# Tuning a nanobody against a DUF3558 protein

The starting design is a nanobody that sits against a mostly helical patch of a DUF3558 domain-containing protein from Plantactinospora sp. KBS50. Every structure and binding outcome here is a computer prediction, not a measurement.

Target: MPVTVSRSGGFAGGAETIAVRADGSWTRKGSGSPRSGSLTAEQRNRLWSLLGDPRLAGEAGTHQRQGCADTYEWTVAAGSTKVDYTECLAPANRPPVAAAVAELVDTATR

Starting nanobody: QVQLVESGGGLVQVGGSLRLSCVVSGSDFDNAIVGWYRQAPGKRREMVADIFFNGNTFYAGSVKGRFTISRDNAKKTSYLQMNNVKPEDTGVYYCRLFAGAKYWGQGTQVTVSS

This is the structural model for those sequences.
Amino acid sequence: MPVTVSRSGGFAGGAETIAVRADGSWTRKGSGSPRSGSLTAEQRNRLWSLLGDPRLAGEAGTHQRQGCADTYEWTVAAGSTKVDYTECLAPANRPPVAAAVAELVDTATR
Amino acid sequence: QVQLVESGGGLVQVGGSLRLSCVVSGSDFDNAIVGWYRQAPGKRREMVADIFFNGNTFYAGSVKGRFTISRDNAKKTSYLQMNNVKPEDTGVYYCRLFAGAKYWGQGTQVTVSS
């Protein structure tokens, strides 16, 4: 179950892309030196539980609002599902499954 | 405003049991992940257990078989049942909510005494 999590924007305008392969290996590329690693079995199990949640497909598309400035933009891509959202959204309005995927992958690959 | 209130901490003897509670307000609890973390003096905060919105649970290896996380969505509450506690379980226990963003409680102290 491969997944790609990307973050762009913010004050610097840089981009980071985290690619997680089906075997749990990952690469993280951005403004710094590229990094790579492998998720633990526990991290993989948590990630697969989120990616298998049927609500994720319903979150597909772009989630944004007018008037945002200096905000991070997140993209979560898994299979044919692509969810884009801005941190400018109040947390209650962000796509819940996609936002949880982004947080888990970002945290696990630091 | 999202608020998390932990309770149930205190003094417990080695081998004893304690139940922590985390009551959540101001969020869509049904679409949230709840976690329990702990921090011992001089150590980093570590994950203890998570319970996902679909009911799936995950545990740190050091607590598997001894601790049980649960949730009651009607009461917007998560519980951490701590059984067969050990001295290394001493620390401040924090409730964590992920509901589009991370939220933390103030923490509740658990002290395991011999």

Numbering runs sequentially along each chain, without an antibody scheme. The binder's CDR2 lies along target N45, R46, S49 and L50, with binder D50 salt-bridged to R46. CDR1 reaches target R55 and P96, while CDR3 covers P91, R94, A99, A100 and E103. Each candidate is compared with the parent, the best design so far.

## 1. F58Y

Does F58Y favour or disfavour binding?

Result: It strongly disfavours predicted binding.

Binder F58, in CDR2, rests against target N45, R46 and S49. With tyrosine, no reliable complex emerges, suggesting that the added hydroxyl fits poorly. The parent stays.

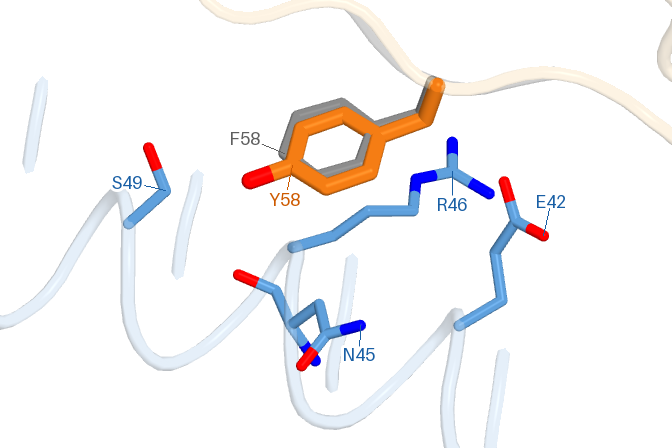
F58Y overlaid on the parent's pose near target N45, R46 and S49, with the old side chain gray, the new one orange and target residues blue. Here and below, any dashes link polar atoms that lie close in one sampled model; only those that persist from model to model count as bonds in the text.

## 2. G100K

A basic question: what does G100K do to affinity?

Result: It sharply reduces predicted affinity.

Binder G100, in CDR3, hydrogen-bonds through its backbone to target R94. Lysine leaves the placement uncertain, perhaps because it restricts the backbone and brings positive charge near an arginine. Glycine stays.

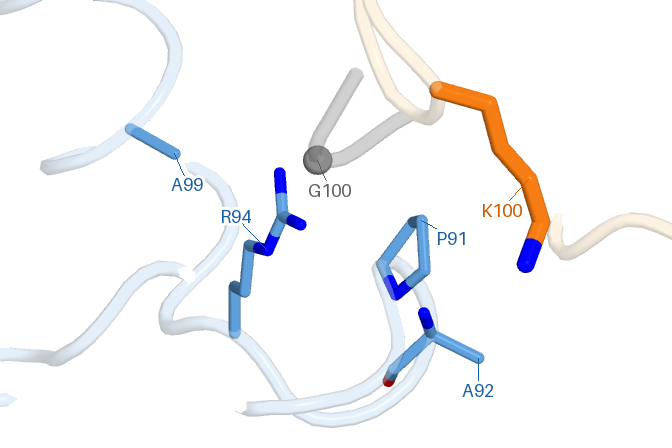
G100K overlaid on the parent's pose near target P91 and R94.

## 3. A101V

Does the nanobody bind better with A101V?

Result: No, it is predicted to bind worse.

Binder A101 nestles against target P91. Valine only grazes P91 and R94, and binder Y103 loses its packing against P91 too. The branched side chain may nudge CDR3 away, and it is dropped.

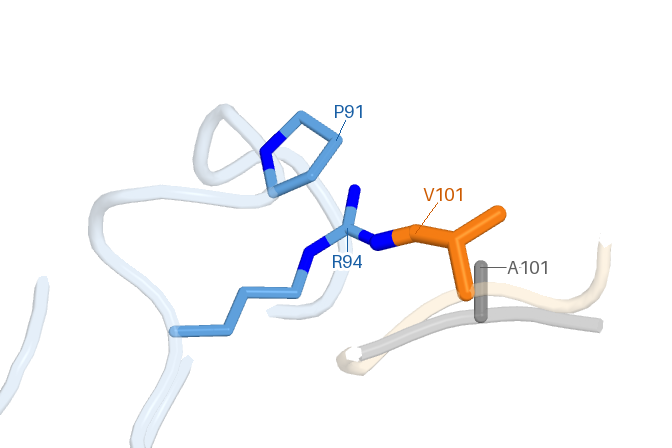
A101V beside target P91 and R94.

## 4. F98N

Is F98N worse at binding than the parent?

Result: Yes, far worse in the prediction.

Binder F98, in CDR3, lies on target A99, A100 and E103. Small, polar asparagine probably covers those alanines poorly, and no dependable pose is found. The parent stands.

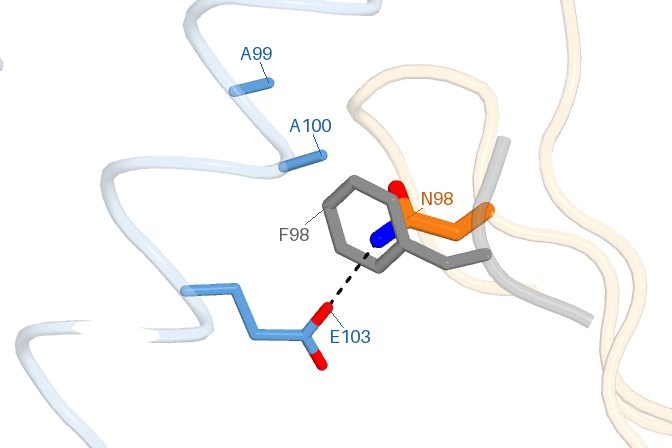
F98N beside target A99, A100 and E103.

## 5. I33F

With I33F, would the nanobody hold on more firmly?

Result: No, its expected grip is much weaker.

Binder I33, in CDR1, just brushes target L50 and A100. A phenyl ring might seem able to fill the gap, but the complex becomes uncertain, possibly through crowding. Isoleucine stays.

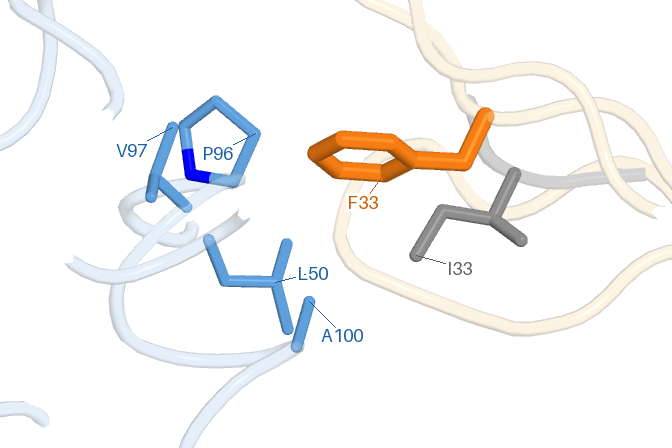
I33F near target L50, P96, V97 and A100.

## 6. F98Y

Does F98Y help or hinder binding?

Result: It greatly hinders modelled binding.

Tyrosine keeps the ring that binder F98 lays on target A99, A100 and E103, yet yields no trustworthy pose. Its hydroxyl may lack room or a partner. The change is discarded.

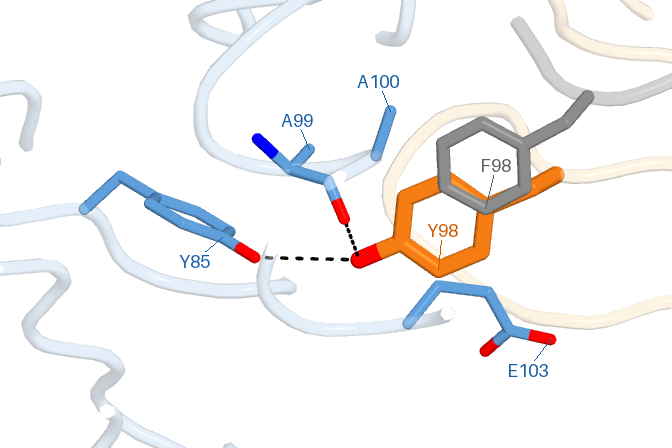
F98Y among target Y85, A99, A100 and E103.

## 7. Y103K

What happens to affinity with Y103K?

Result: Computed affinity falls steeply.

Binder Y103, at the end of CDR3, leans on target P91, and aromatic rings often pair well with proline. Flexible, charged lysine presumably cannot fill that role, and the nanobody has no clear placement. Tyrosine stays.

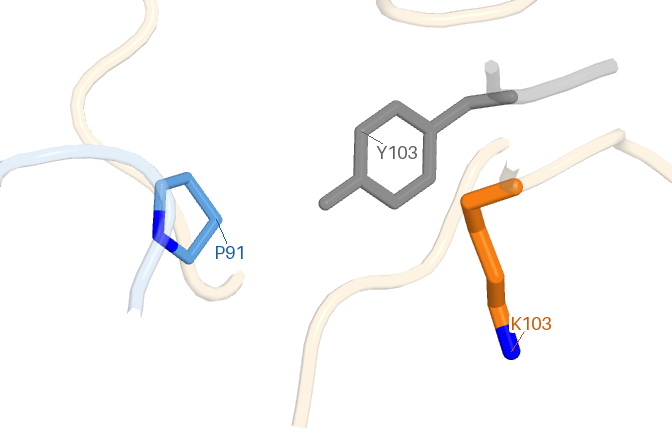
Y103K beside target P91.

## 8. A101G

Does A101G make for a better binder?

Result: No, a far worse one in the prediction.

Glycine removes the methyl group that binder A101 sets against target P91, leaving the pose unresolved. Since valine also loses, alanine looks about the right size and is retained.

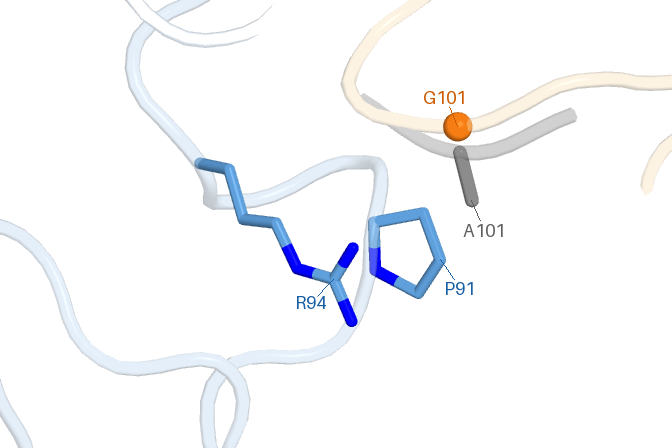
A101G near target P91 and R94.

## 9. F53P

Does F53P bind worse than the parent?

Result: Yes, predicted binding is much worse.

Binder F53, in CDR2, presses on target L50 and V97. Proline gives no credible complex, perhaps because it has little reach and constrains the loop's backbone. The parent carries on.

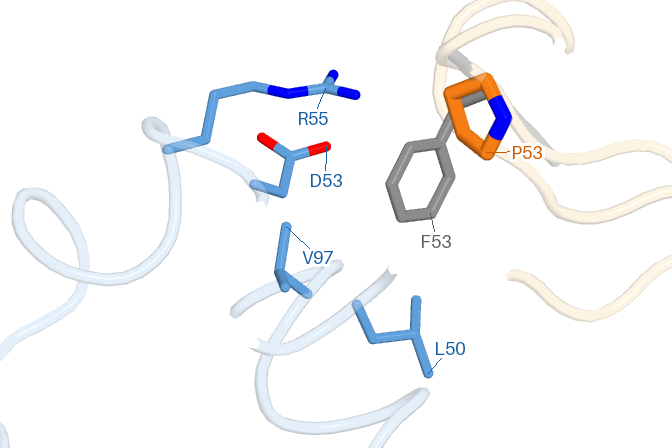
F53P overlaid on the parent's pose near target L50, R55 and V97.

## 10. F53M

Would F53M give the nanobody a firmer hold?

Result: Yes, the predicted hold is much firmer.

Where binder F53 meets target L50 and V97, methionine packs against R55 and V97, with a hydrogen bond to R55 involving backbone. Binder N54 also gains a hydrogen bond to the backbone of target S49. A long, flexible, nonpolar side chain may let CDR2 settle better than either rigid residue does.

The gain comes even though binder R96 loses its salt bridge to target E103, and binder Y103 its packing against target P91. This candidate becomes the parent.

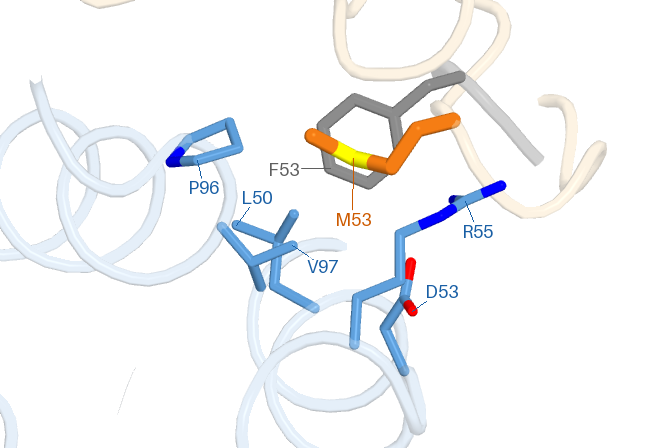
F53M among target L50, R55, P96 and V97.

## 11. N54Y

Is N54Y favourable or unfavourable for binding?

Result: It is predicted to be highly unfavourable.

Binder N54, in CDR2, hydrogen-bonds to both the backbone and side chain of target S49. Bulky tyrosine probably cannot reproduce the amide's geometry, and no convincing pose remains. Asparagine stays.

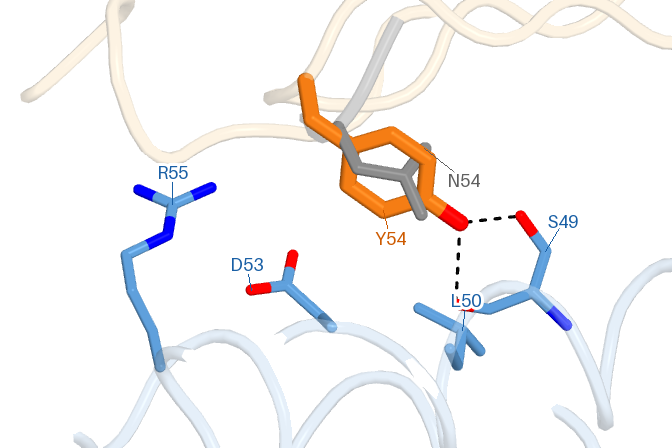
N54Y near target S49, L50, D53 and R55.

## 12. F98V

How does F98V affect affinity?

Result: It lowers expected affinity drastically.

Valine is nonpolar, but likely too short to span target A99, A100 and E103 as binder F98 does. The complex is again uncertain, so hydrophobicity alone seems insufficient. The parent is kept.

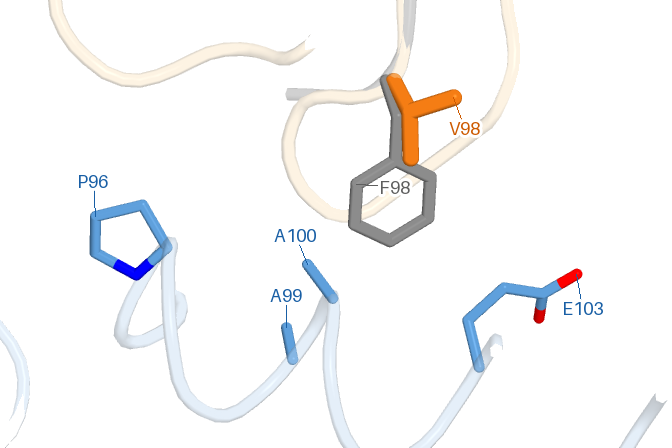
F98V overlaid on the parent's pose near target A99, A100 and E103.

## 13. K102L

Is binding better with K102L?

Result: No, modelled binding is far worse.

In this parent, binder K102 in CDR3 forms a salt bridge with target E103. Leucine cannot form one, and the prediction settles on no pose. Whether the lost charge or leucine itself is responsible is unclear. The change is dropped.

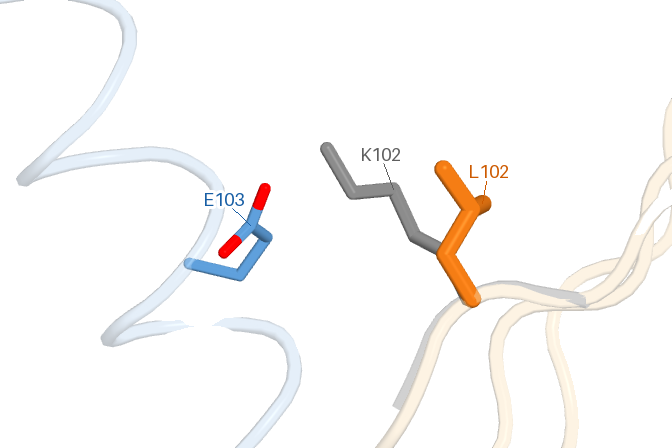
K102L overlaid on the parent's pose near target E103.

## 14. Y103G

Is Y103G a weaker binder than the parent?

Result: Yes, it is predicted to be much weaker.

Binder Y103 now only skims target P91, yet removing its side chain leaves no reliable complex. So light a contact hardly explains this; the ring may support CDR3 itself, which would also fit the lysine result. Tyrosine remains.

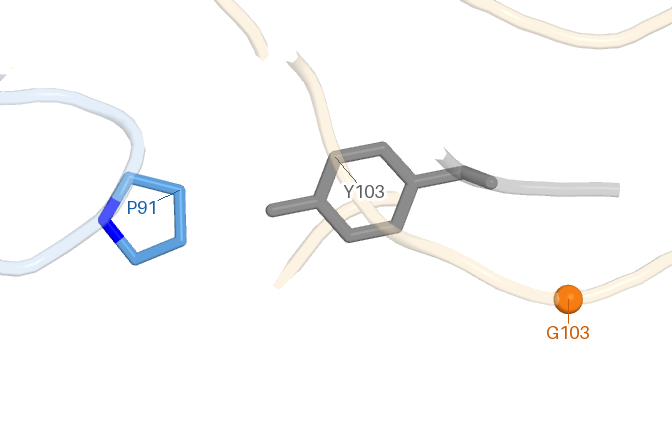
Y103G overlaid on the parent's pose near target P91.

## 15. F98Y

Would F98Y tighten the grip now that M53 is present?

Result: No, the computed grip is far looser.

Binder F98 still covers target A99, A100 and E103, and tyrosine again leaves the placement in doubt. The hydroxyl seems unwelcome in both backgrounds, so phenylalanine stays.

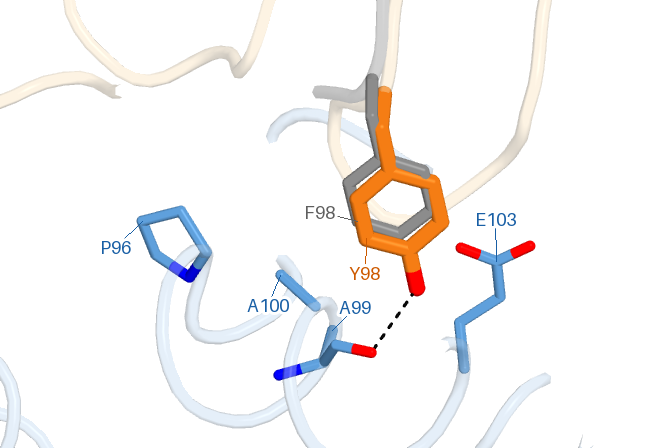
F98Y beside target P96, A99, A100 and E103.

## 16. N31D

Does N31D work for or against binding?

Result: It works heavily against predicted binding.

Binder N31, in CDR1, hydrogen-bonds to target R55 and rests on P96. Aspartate could in principle pair with the arginine, but no dependable pose appears. Burying a charge beside P96 may cost too much. The parent holds.

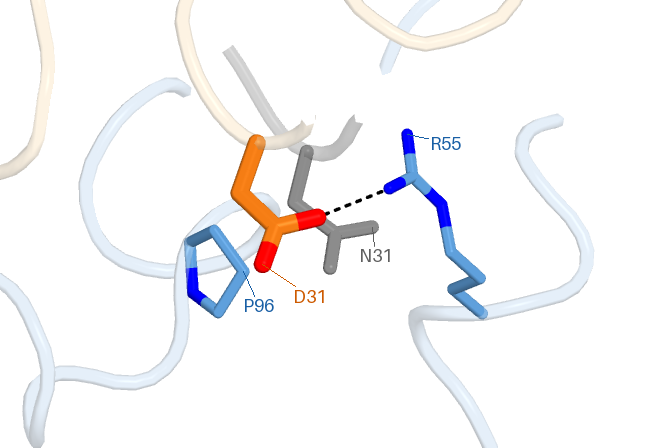
N31D beside target R55 and P96.

## 17. K102P

What does K102P do to affinity?

Result: It raises predicted affinity.

Binder K102 gives up its salt bridge to target E103, and proline makes no lasting target contact. However, binder R96 regains its own bridge to E103. Proline may shape CDR3 to favour that pairing in a way leucine does not, so lost charge alone cannot explain K102L. This candidate becomes the parent.

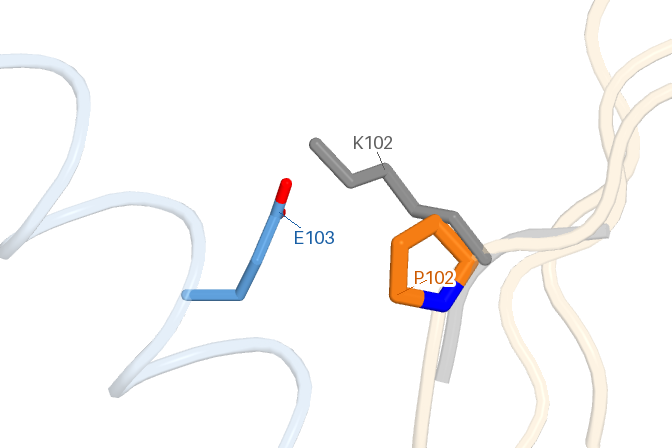
K102P near target E103.

## What the target wants

The best design overall is F53M/K102P, with a confidently modelled interface and far better predicted binding than the start.

Final nanobody: QVQLVESGGGLVQVGGSLRLSCVVSGSDFDNAIVGWYRQAPGKRREMVADIFMNGNTFYAGSVKGRFTISRDNAKKTSYLQMNNVKPEDTGVYYCRLFAGAPYWGQGTQVTVSS

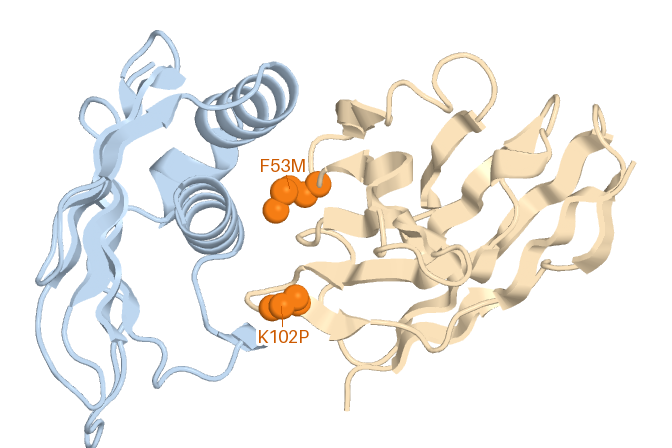
The final complex, with the target pale blue, the binder pale orange and the side chains that differ from the start as orange spheres.

In CDR2, the predictions favour flexible, nonpolar M53 against target R55 and V97, a compact amide at binder 54 for target S49, and plain phenylalanine at binder 58 over target N45, R46 and S49. Binder D50, F52 and N56 also engage that helix, though none is varied. In CDR1, neutral N31 suits target R55 and P96, and I33 is preferred to a larger ring.

In CDR3, they favour phenylalanine at binder 98 over target A99, A100 and E103, and small G100 and A101 beside target R94 and P91. Proline at binder 102 is preferred, with binder R96 supplying the positive charge for target E103. Binder Y103 is worth keeping despite little direct contact.

On the binder, the predictions argue against hydroxyls on the rings at 58 and 98, smaller residues at 98, extra bulk at 33, 54 or 101, and glycine at 101 or 103. They also disfavour aspartate at 31, lysine at 100 or 103, proline at 53 and leucine at 102.